Designing a helical minibinder against a MULE transposase domain

This site poses a problem of mixed chemistry: a binder must cover aliphatic and aromatic side chains spread over helices, strands and loops, while accommodating the charged and polar groups among them. The target is a MULE transposase domain-containing protein from Macrosiphini, possibly just one domain of it.

Target sequence: MAYTYPWTSAESSMRKARRAHVPVLPETLNALGEMLEEQENLIQCKGHRFFQECIVDGNGQAHVMFACSEVINDVILNEGTELHADATFKVIPSMPKCRQLFIMHIIIQNHSVPICYIIMESKTQNAYLTVLTSFKSIFPNVKPSVIMTDYEVGLKNAFSIVYPDAILVSCWFHYVQASI

The starting binder has 64 residues and meets the target with two helices.

Starting sequence: DRDRDRIRRLIAQAFSALQSILRFLFEFVVERARDARDPEDRRDALDFFDFILDFFFRIYESFQ

Predicted complex (target, then binder):
């Protein structure tokens, strides 16, 4: 007859071992990015990846990028693309730890279409340069002729490095919001 | 008109692309809360759920 207690104990140990390999709740954006990477095939929508990349910057801080390639491919059919970027400071979540949600829009015939969302651990120039370089690498056909950003110097510098042919325009309203 | 219809289609695609991420994250949170042995682990699951909701609301607001 099978020895029930050792079999039951072994089964419990196997369940604990399996849970030890499941990612814990993400306290950081790097942990969130690892979780999303591991489940990439299960979280696709209509065969298109919305989670793009967890990006680590030169300061070791992580940023998580979301973008829909179908939306981006649709909007870049218009020549002379105008890009608007803003960042929000309204909500700073306690888990995972992060600093802001950075959003890029493309203007199509006077309509603003959000194309990319980046949850950022920080808002340094290096962080912006890193995420924008990654975005350009993933979507090389996005070629803005005009970029409207807030008055944040680190963001403006990163845009000028990544998209040197674009005309950068600073938005006064974004400057006021960032100062408050 | 055609510009409004195109924008509505792009918005629908963006929300559709979010659904699988939100479903996974929600089901993950429920599974972790169900398996939680103590109240601290369950509270952590609820805090992460709040993050998911806040992220979704911010994306929703970006379409306004």
């Amino acid at each position: 007859m099978a020895y029930t207690y050792p079999w039951t104990s072994a089964e419990s140990s196997m369940r604990k071992a399996r849970r030890a390999h499941v990612p814990v709740l993400p306290e950081t954006l790097n942990a969130l990015g690892e979780m999303l990477e591991e489940q990439e095939n299960l979280i696709q929508c209509k065969g298109h990846r919305f989670f793009q990349e967890c990006i680590v910057d030169g300061n070791g801080q992580a940023h998580v990028m979301f973008a829909c390639s179908e939306v981006i491919n649709d909007v870049i059919l218009n020549e002379g693309t105008e890009l608007h970027a803003d960042a929000t400071f309204k909500v700073i979540p306690s888990m995972p730890k992060c600093r802001q949600l950075f959003i890029m829009h493309i203007i199509i015939q006077n309509h603003s279409v959000p194309i990319c969302y980046i949850i950022m651990e920080s808002k340094t120039q290096n962080a912006y340069l890193t995420v924008l370089t990654s975005f350009k690498s993933i979507f090389p056909n996005v070629k803005p002729s005009v970029i409207m950003t807030d008055y944040e110097v680190g963001l403006k510098n990163a845009f000028s490095i990544v998209y040197p042919d674009a005309i950068l325009v600073s938005c006064w309203f974004h400057y006021v919001q960032a100062s408050i | 008109d055609r510009d409004r219809d195109r924008i509505r289609r792009l918005i629908a695609q963006a929300f559709s692309a979010l659904q699988s991420i939100l479903r996974f994250l929600f089901e993950f949170v429920v599974e972790r809360a169900r398996d939680a042995r103590d109240p601290e682990d369950r509270r952590d699951a609820l805090d992460f759920f709040d993050f998911i909701l806040d992220f979704f609301f911010r994306i929703y607001e970006s379409f306004q």

All structures and effects here are computed, with outcomes judged from interface scores rather than by experiment. Substitutions always refer to the binder, and each candidate is made from, and compared with, the best design so far.

1. L18A/F24M/F51K comes out behind in the prediction. Originally L18 rests on target F50, F24 on target M35, Q39 and I43, and F51 on target L32, P93, M95, P96 and I119. The candidate has no reliable modelled placement. Removing nonpolar bulk and putting a charge into a greasy patch are plausible costs, but they cannot be separated.

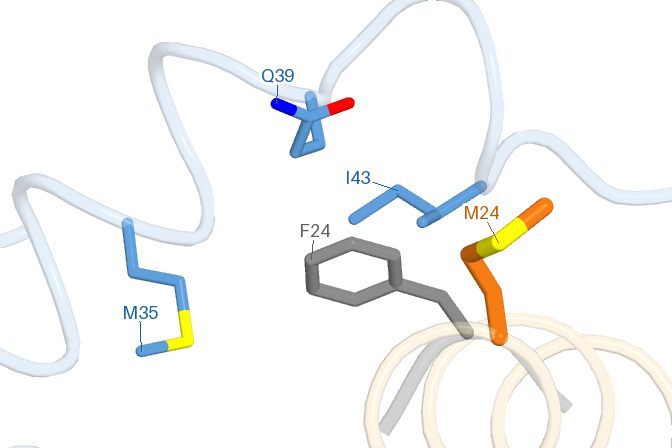
F24M overlaid on the earlier pose near target M35, Q39 and I43, with the old side chain gray, the new one orange and target residues blue. In every panel, a dashed line is a polar contact in that particular model; the text counts only contacts that most of the models share.

2. I7V gives a large predicted gain and is carried forward. In the first helix, isoleucine lies against target H111, whereas valine, one carbon smaller, only grazes target V113. Elsewhere, binder D47 picks up target M95 and binder F24 loses target I43. These small shifts do not explain so large an effect.

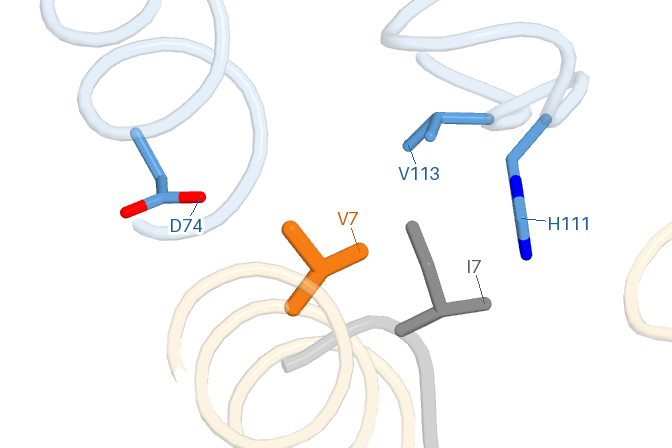
I7V with target D74, H111 and V113.

3. With Q13D, predicted binding is reduced. Glutamine in the first helix brushes target E70, while aspartate brushes target C45. A negative charge near E70 may be unfavorable, although such faint contacts offer little evidence.

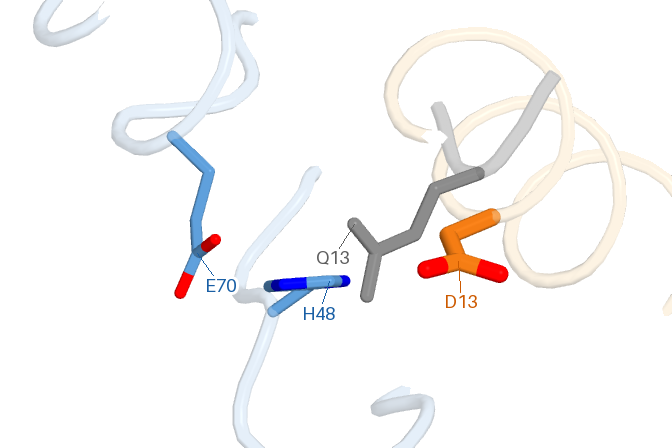
Q13D with target H48 and E70.

4. R58L is inferior by the score. Arginine in the second helix contacts target L101; leucine keeps that contact and adds target T88 and F89. However, binder F48 loses target L32 and binder S62 loses target P114. Arginine's long chain and polar tip may suit this partly polar edge better, even with fewer local contacts.

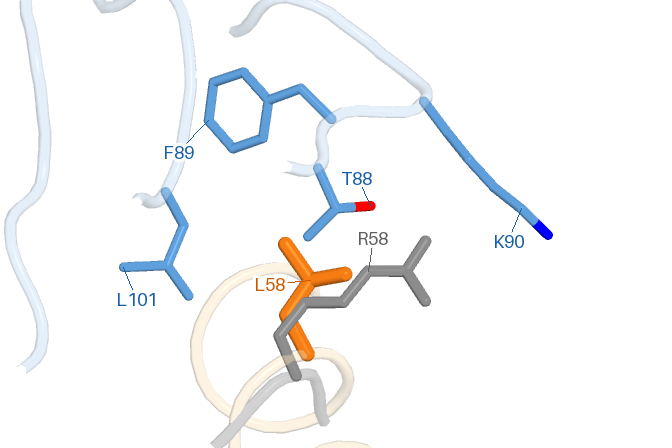
R58L with target T88, F89, K90 and L101.

5. D3Y/L10Y/F55L brings a predicted loss. Y3 settles against target I108 and Q109, where aspartate only skimmed Q109. Y10 keeps target V71 but trades D74 for V113. In the second helix, L55 retains target L101 and I119 but gives up F66. Losing that aromatic pairing may matter, though either tyrosine could also contribute.

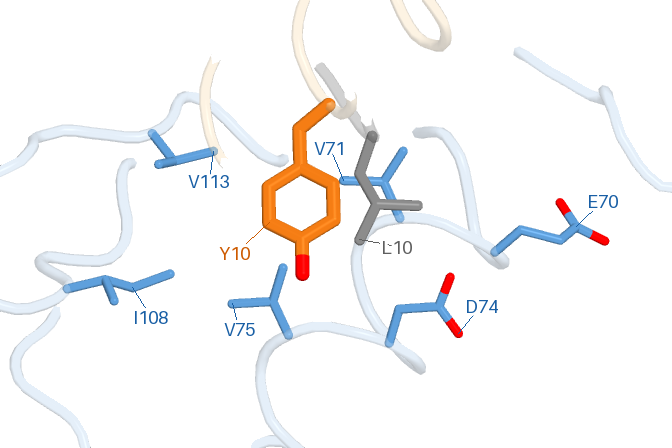
L10Y with target E70, V71, D74, V75, I108 and V113.

6. For D35H, the prediction is a loss. Late in the first helix, aspartate lightly touches target R19; histidine instead leans on target V22, and binder D47 loses target M95. The acid may have offered a useful attraction to the arginine that a mostly neutral ring cannot replace.

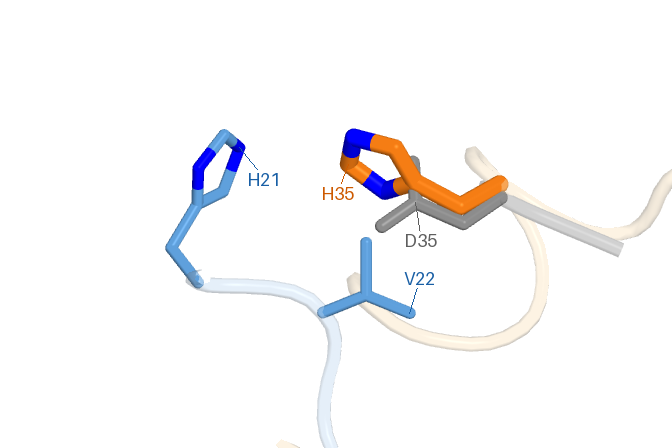
D35H with target H21 and V22.

7. L25I/F51I/R58E falls far behind in the prediction, with no dependable pose. Beforehand, L25 grazes target L32, M35 and L36, F51 sits among target L32, P93, P96, C98 and I119, and R58 meets target L101. Isoleucine may fill the space of the F51 ring poorly, but the charge reversal at 58 and the branching at 25 are also suspects.

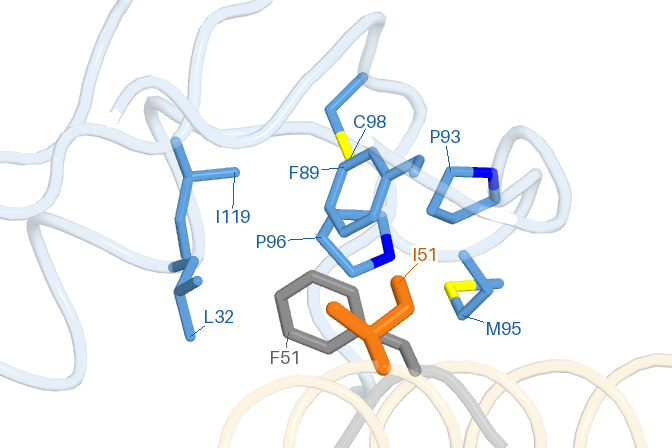
F51I overlaid on the earlier pose among target L32, F89, P93, M95, P96, C98 and I119.

8. Q13N/L18T/D47Y produces a large predicted loss. Q13 has only a marginal contact with target E70, but L18 covers target F50, and D47 hydrogen-bonds to target S94 while touching M95. The new contacts are uncertain because the candidate cannot be placed reliably. Small, polar threonine is probably a poor partner for F50, and tyrosine may disrupt the bond to S94.

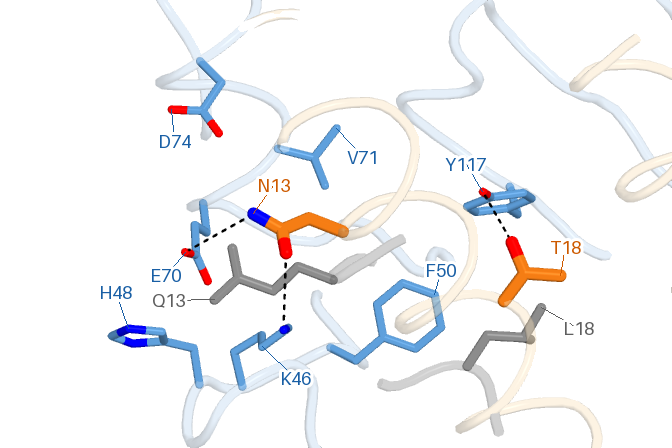
Q13N and L18T with target K46, H48, F50, E70, V71, D74 and Y117.

9. With A14I/S20L/I21L, predicted binding is greatly improved, and all three are kept. A14 hardly reaches target C68 and V71, whereas isoleucine presses on V71 and P114. S20 has no consistent partner, whereas leucine finds target I43. Position 21 moves from target L36 and F50 to I43 and F66. Together, these first-helix substitutions appear to bury nonpolar surface that was poorly covered, though their individual shares are unknown.

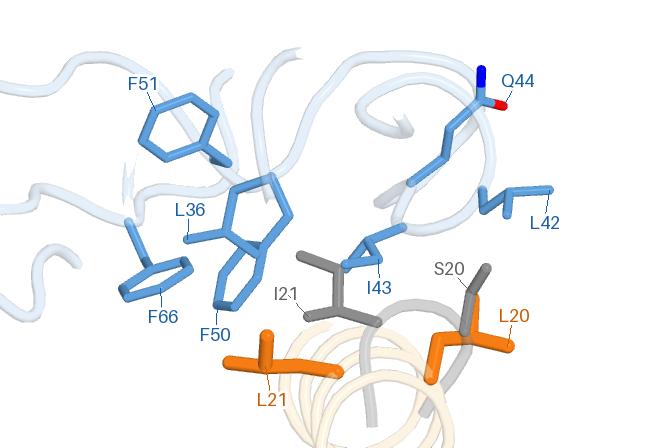
I21L and S20L with target L36, L42, I43, Q44, F50, F51 and F66.

10. By the score, L10V/I59M/S62T is inferior. V10 keeps target V71 but exchanges D74 for V75, and binder R6 loses its salt bridge to D74. Methionine at 59 contacts target Y117, as isoleucine does. T62 preserves the hydrogen bond to Y117 and extends its packing from target I103 to H105, P114 and Y117. The weakened hold around D74 may outweigh these additions.

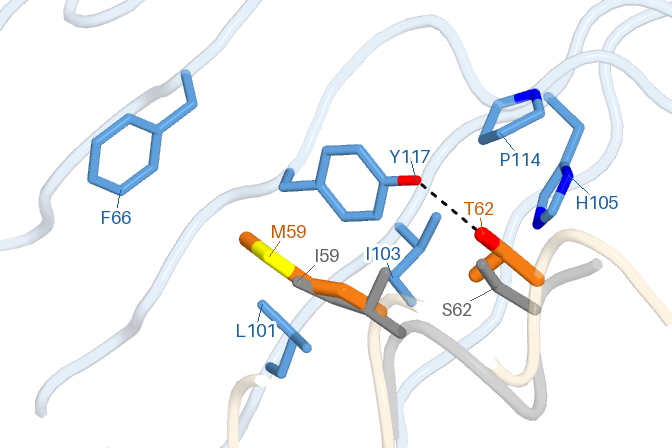
S62T and I59M with target F66, L101, I103, H105, P114 and Y117.

11. L21M/R58Y/Q64Y leads to a large predicted loss. M21 adds target L36 and F50 to I43 and F66, but neighboring binder L20 loses I43. Y58 swaps arginine's hydrogen bond to target T88 for one to the K90 backbone, and trades target L101 for F89. Position 64 has no lasting contact either way. The size of the loss is not evident from these exchanges.

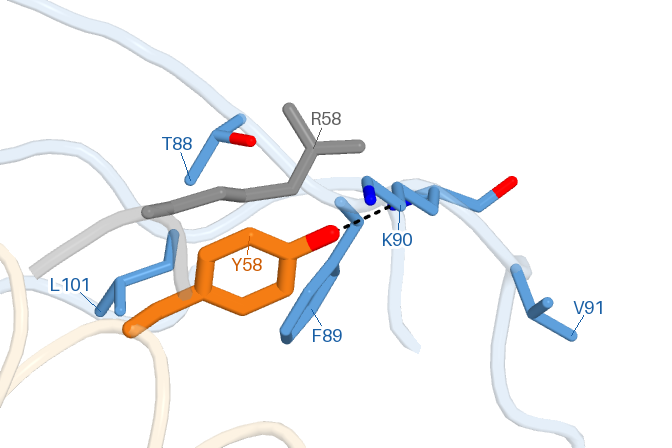
R58Y with target T88, F89, K90, V91 and L101.

12. V7Q/F51I/D54V is far inferior by the score and yields no trustworthy pose. In the best design so far, V7 contacts target H111 and V113, F51 contacts target P93, P96, C98 and I119, and D54 skims target K90 and V91. Every replacement of F51 so far accompanies an uncertain pose, suggesting that the ring anchors the second helix, though none is tested alone.

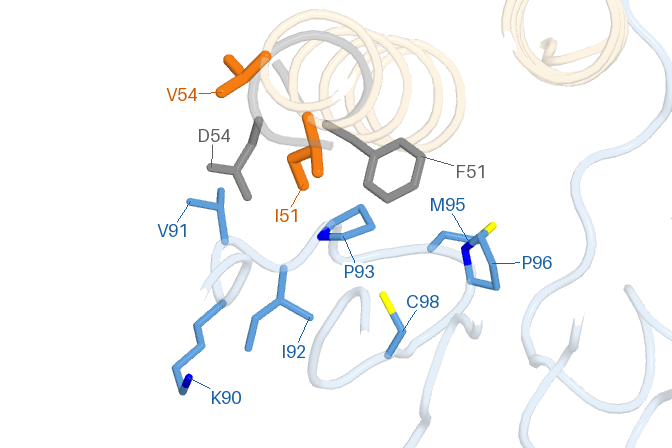
F51I and D54V with target K90, V91, I92, P93, M95, P96 and C98.

13. R6F/D47Q/D54E comes out ahead in the prediction and becomes the best design so far. F6 gives up a salt bridge and backbone hydrogen bond to target D74, and instead lies across D74, N78 and I108. Q47 turns a faint contact with target S94 into a hydrogen bond. E54 packs against target F89 and V91 and hydrogen-bonds to the backbone of K90 and V91, which aspartate scarcely reaches. Longer polar side chains and a broad ring plausibly share the benefit, despite binder S62 losing its hydrogen bond to target Y117.

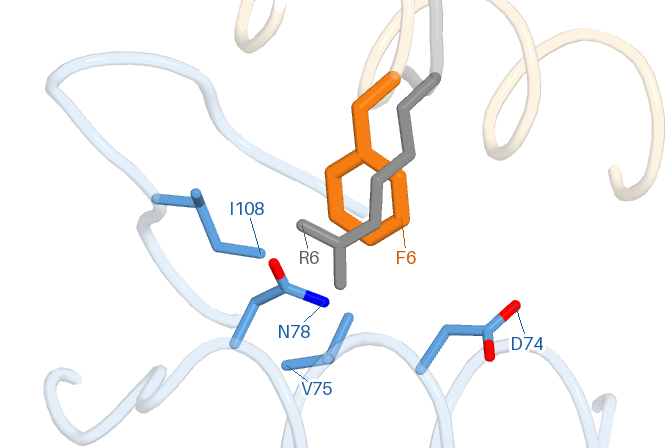
R6F with target D74, V75, N78 and I108.

14. Predicted binding is reduced by F28Y/R58L/S62T. Y28 keeps target P23 and M35, adds L25, and hydrogen-bonds to the V24 backbone. T62 firms up a weak contact with target H105. L58 retains target T88 and F89 and removes a like-charge approach to K90, but also loses its packing there. Binder E54 and I59 lose target V91 and L101, respectively, so the local additions may come at the expense of the second helix's fit.

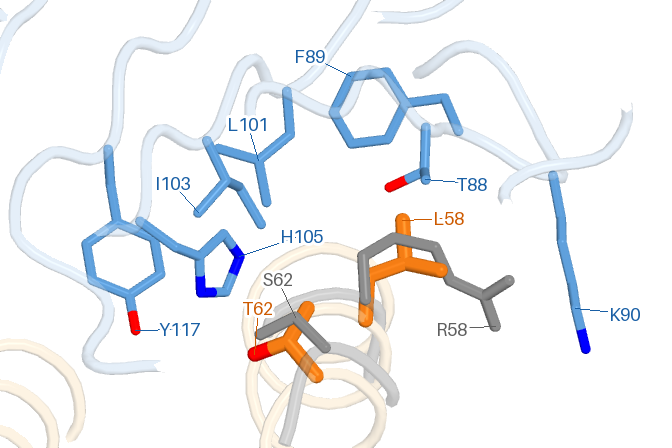
R58L and S62T with target T88, F89, K90, L101, I103, H105 and Y117.

15. L18D causes a large predicted loss, and the model no longer places the binder with confidence. Leucine lies against the rings of target F50 and Y117. Aspartate would cover less of them and is costly to strip of water. This single substitution supports a need for nonpolar bulk at 18, consistent with the losses that include alanine and threonine.

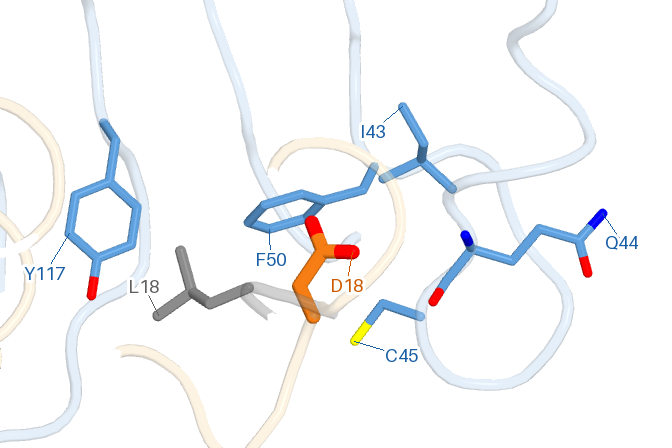
L18D overlaid on the earlier pose near target I43, Q44, C45, F50 and Y117.

The best design overall is candidate 13, which carries R6F/I7V/A14I/S20L/I21L/D47Q/D54E. It has a confidently modelled interface and a large predicted gain over the start.

Final sequence: DRDRDFVRRLIAQIFSALQLLLRFLFEFVVERARDARDPEDRRDALQFFDFILEFFFRIYESFQ

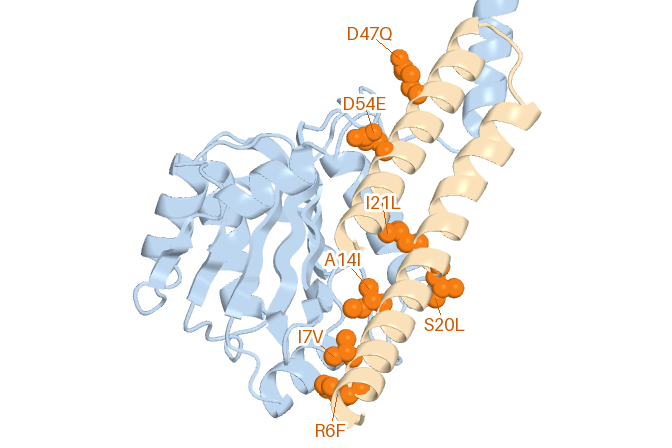
The final complex, with the target pale blue, the binder pale orange and side chains that differ from the start as orange spheres.

For this target, the predictions favor a continuous nonpolar face on the first helix. Binder V7 and L18 have the most direct support, from single substitutions. L10 and I14 cover target V71, L20 and L21 cover target I43, and the rings of F6 and F24 meet target I108 and M35, respectively. On the second helix, the predictions favor keeping aromatic F51 against target P93, P96 and I119, and F55 against target F66, although this evidence comes from combined substitutions.

At the edges, they favor polar side chains with reach: binder Q47 toward target S94, E54 toward the target K90 and V91 backbone, and R58 beside target T88, along with the original Q13 and D35. They disfavor aspartate at binder 13, small or charged residues at 18, and the tested replacements of F51 and R58. Extra local contacts alone do not ensure a predicted gain, particularly when other parts of the binder lose theirs.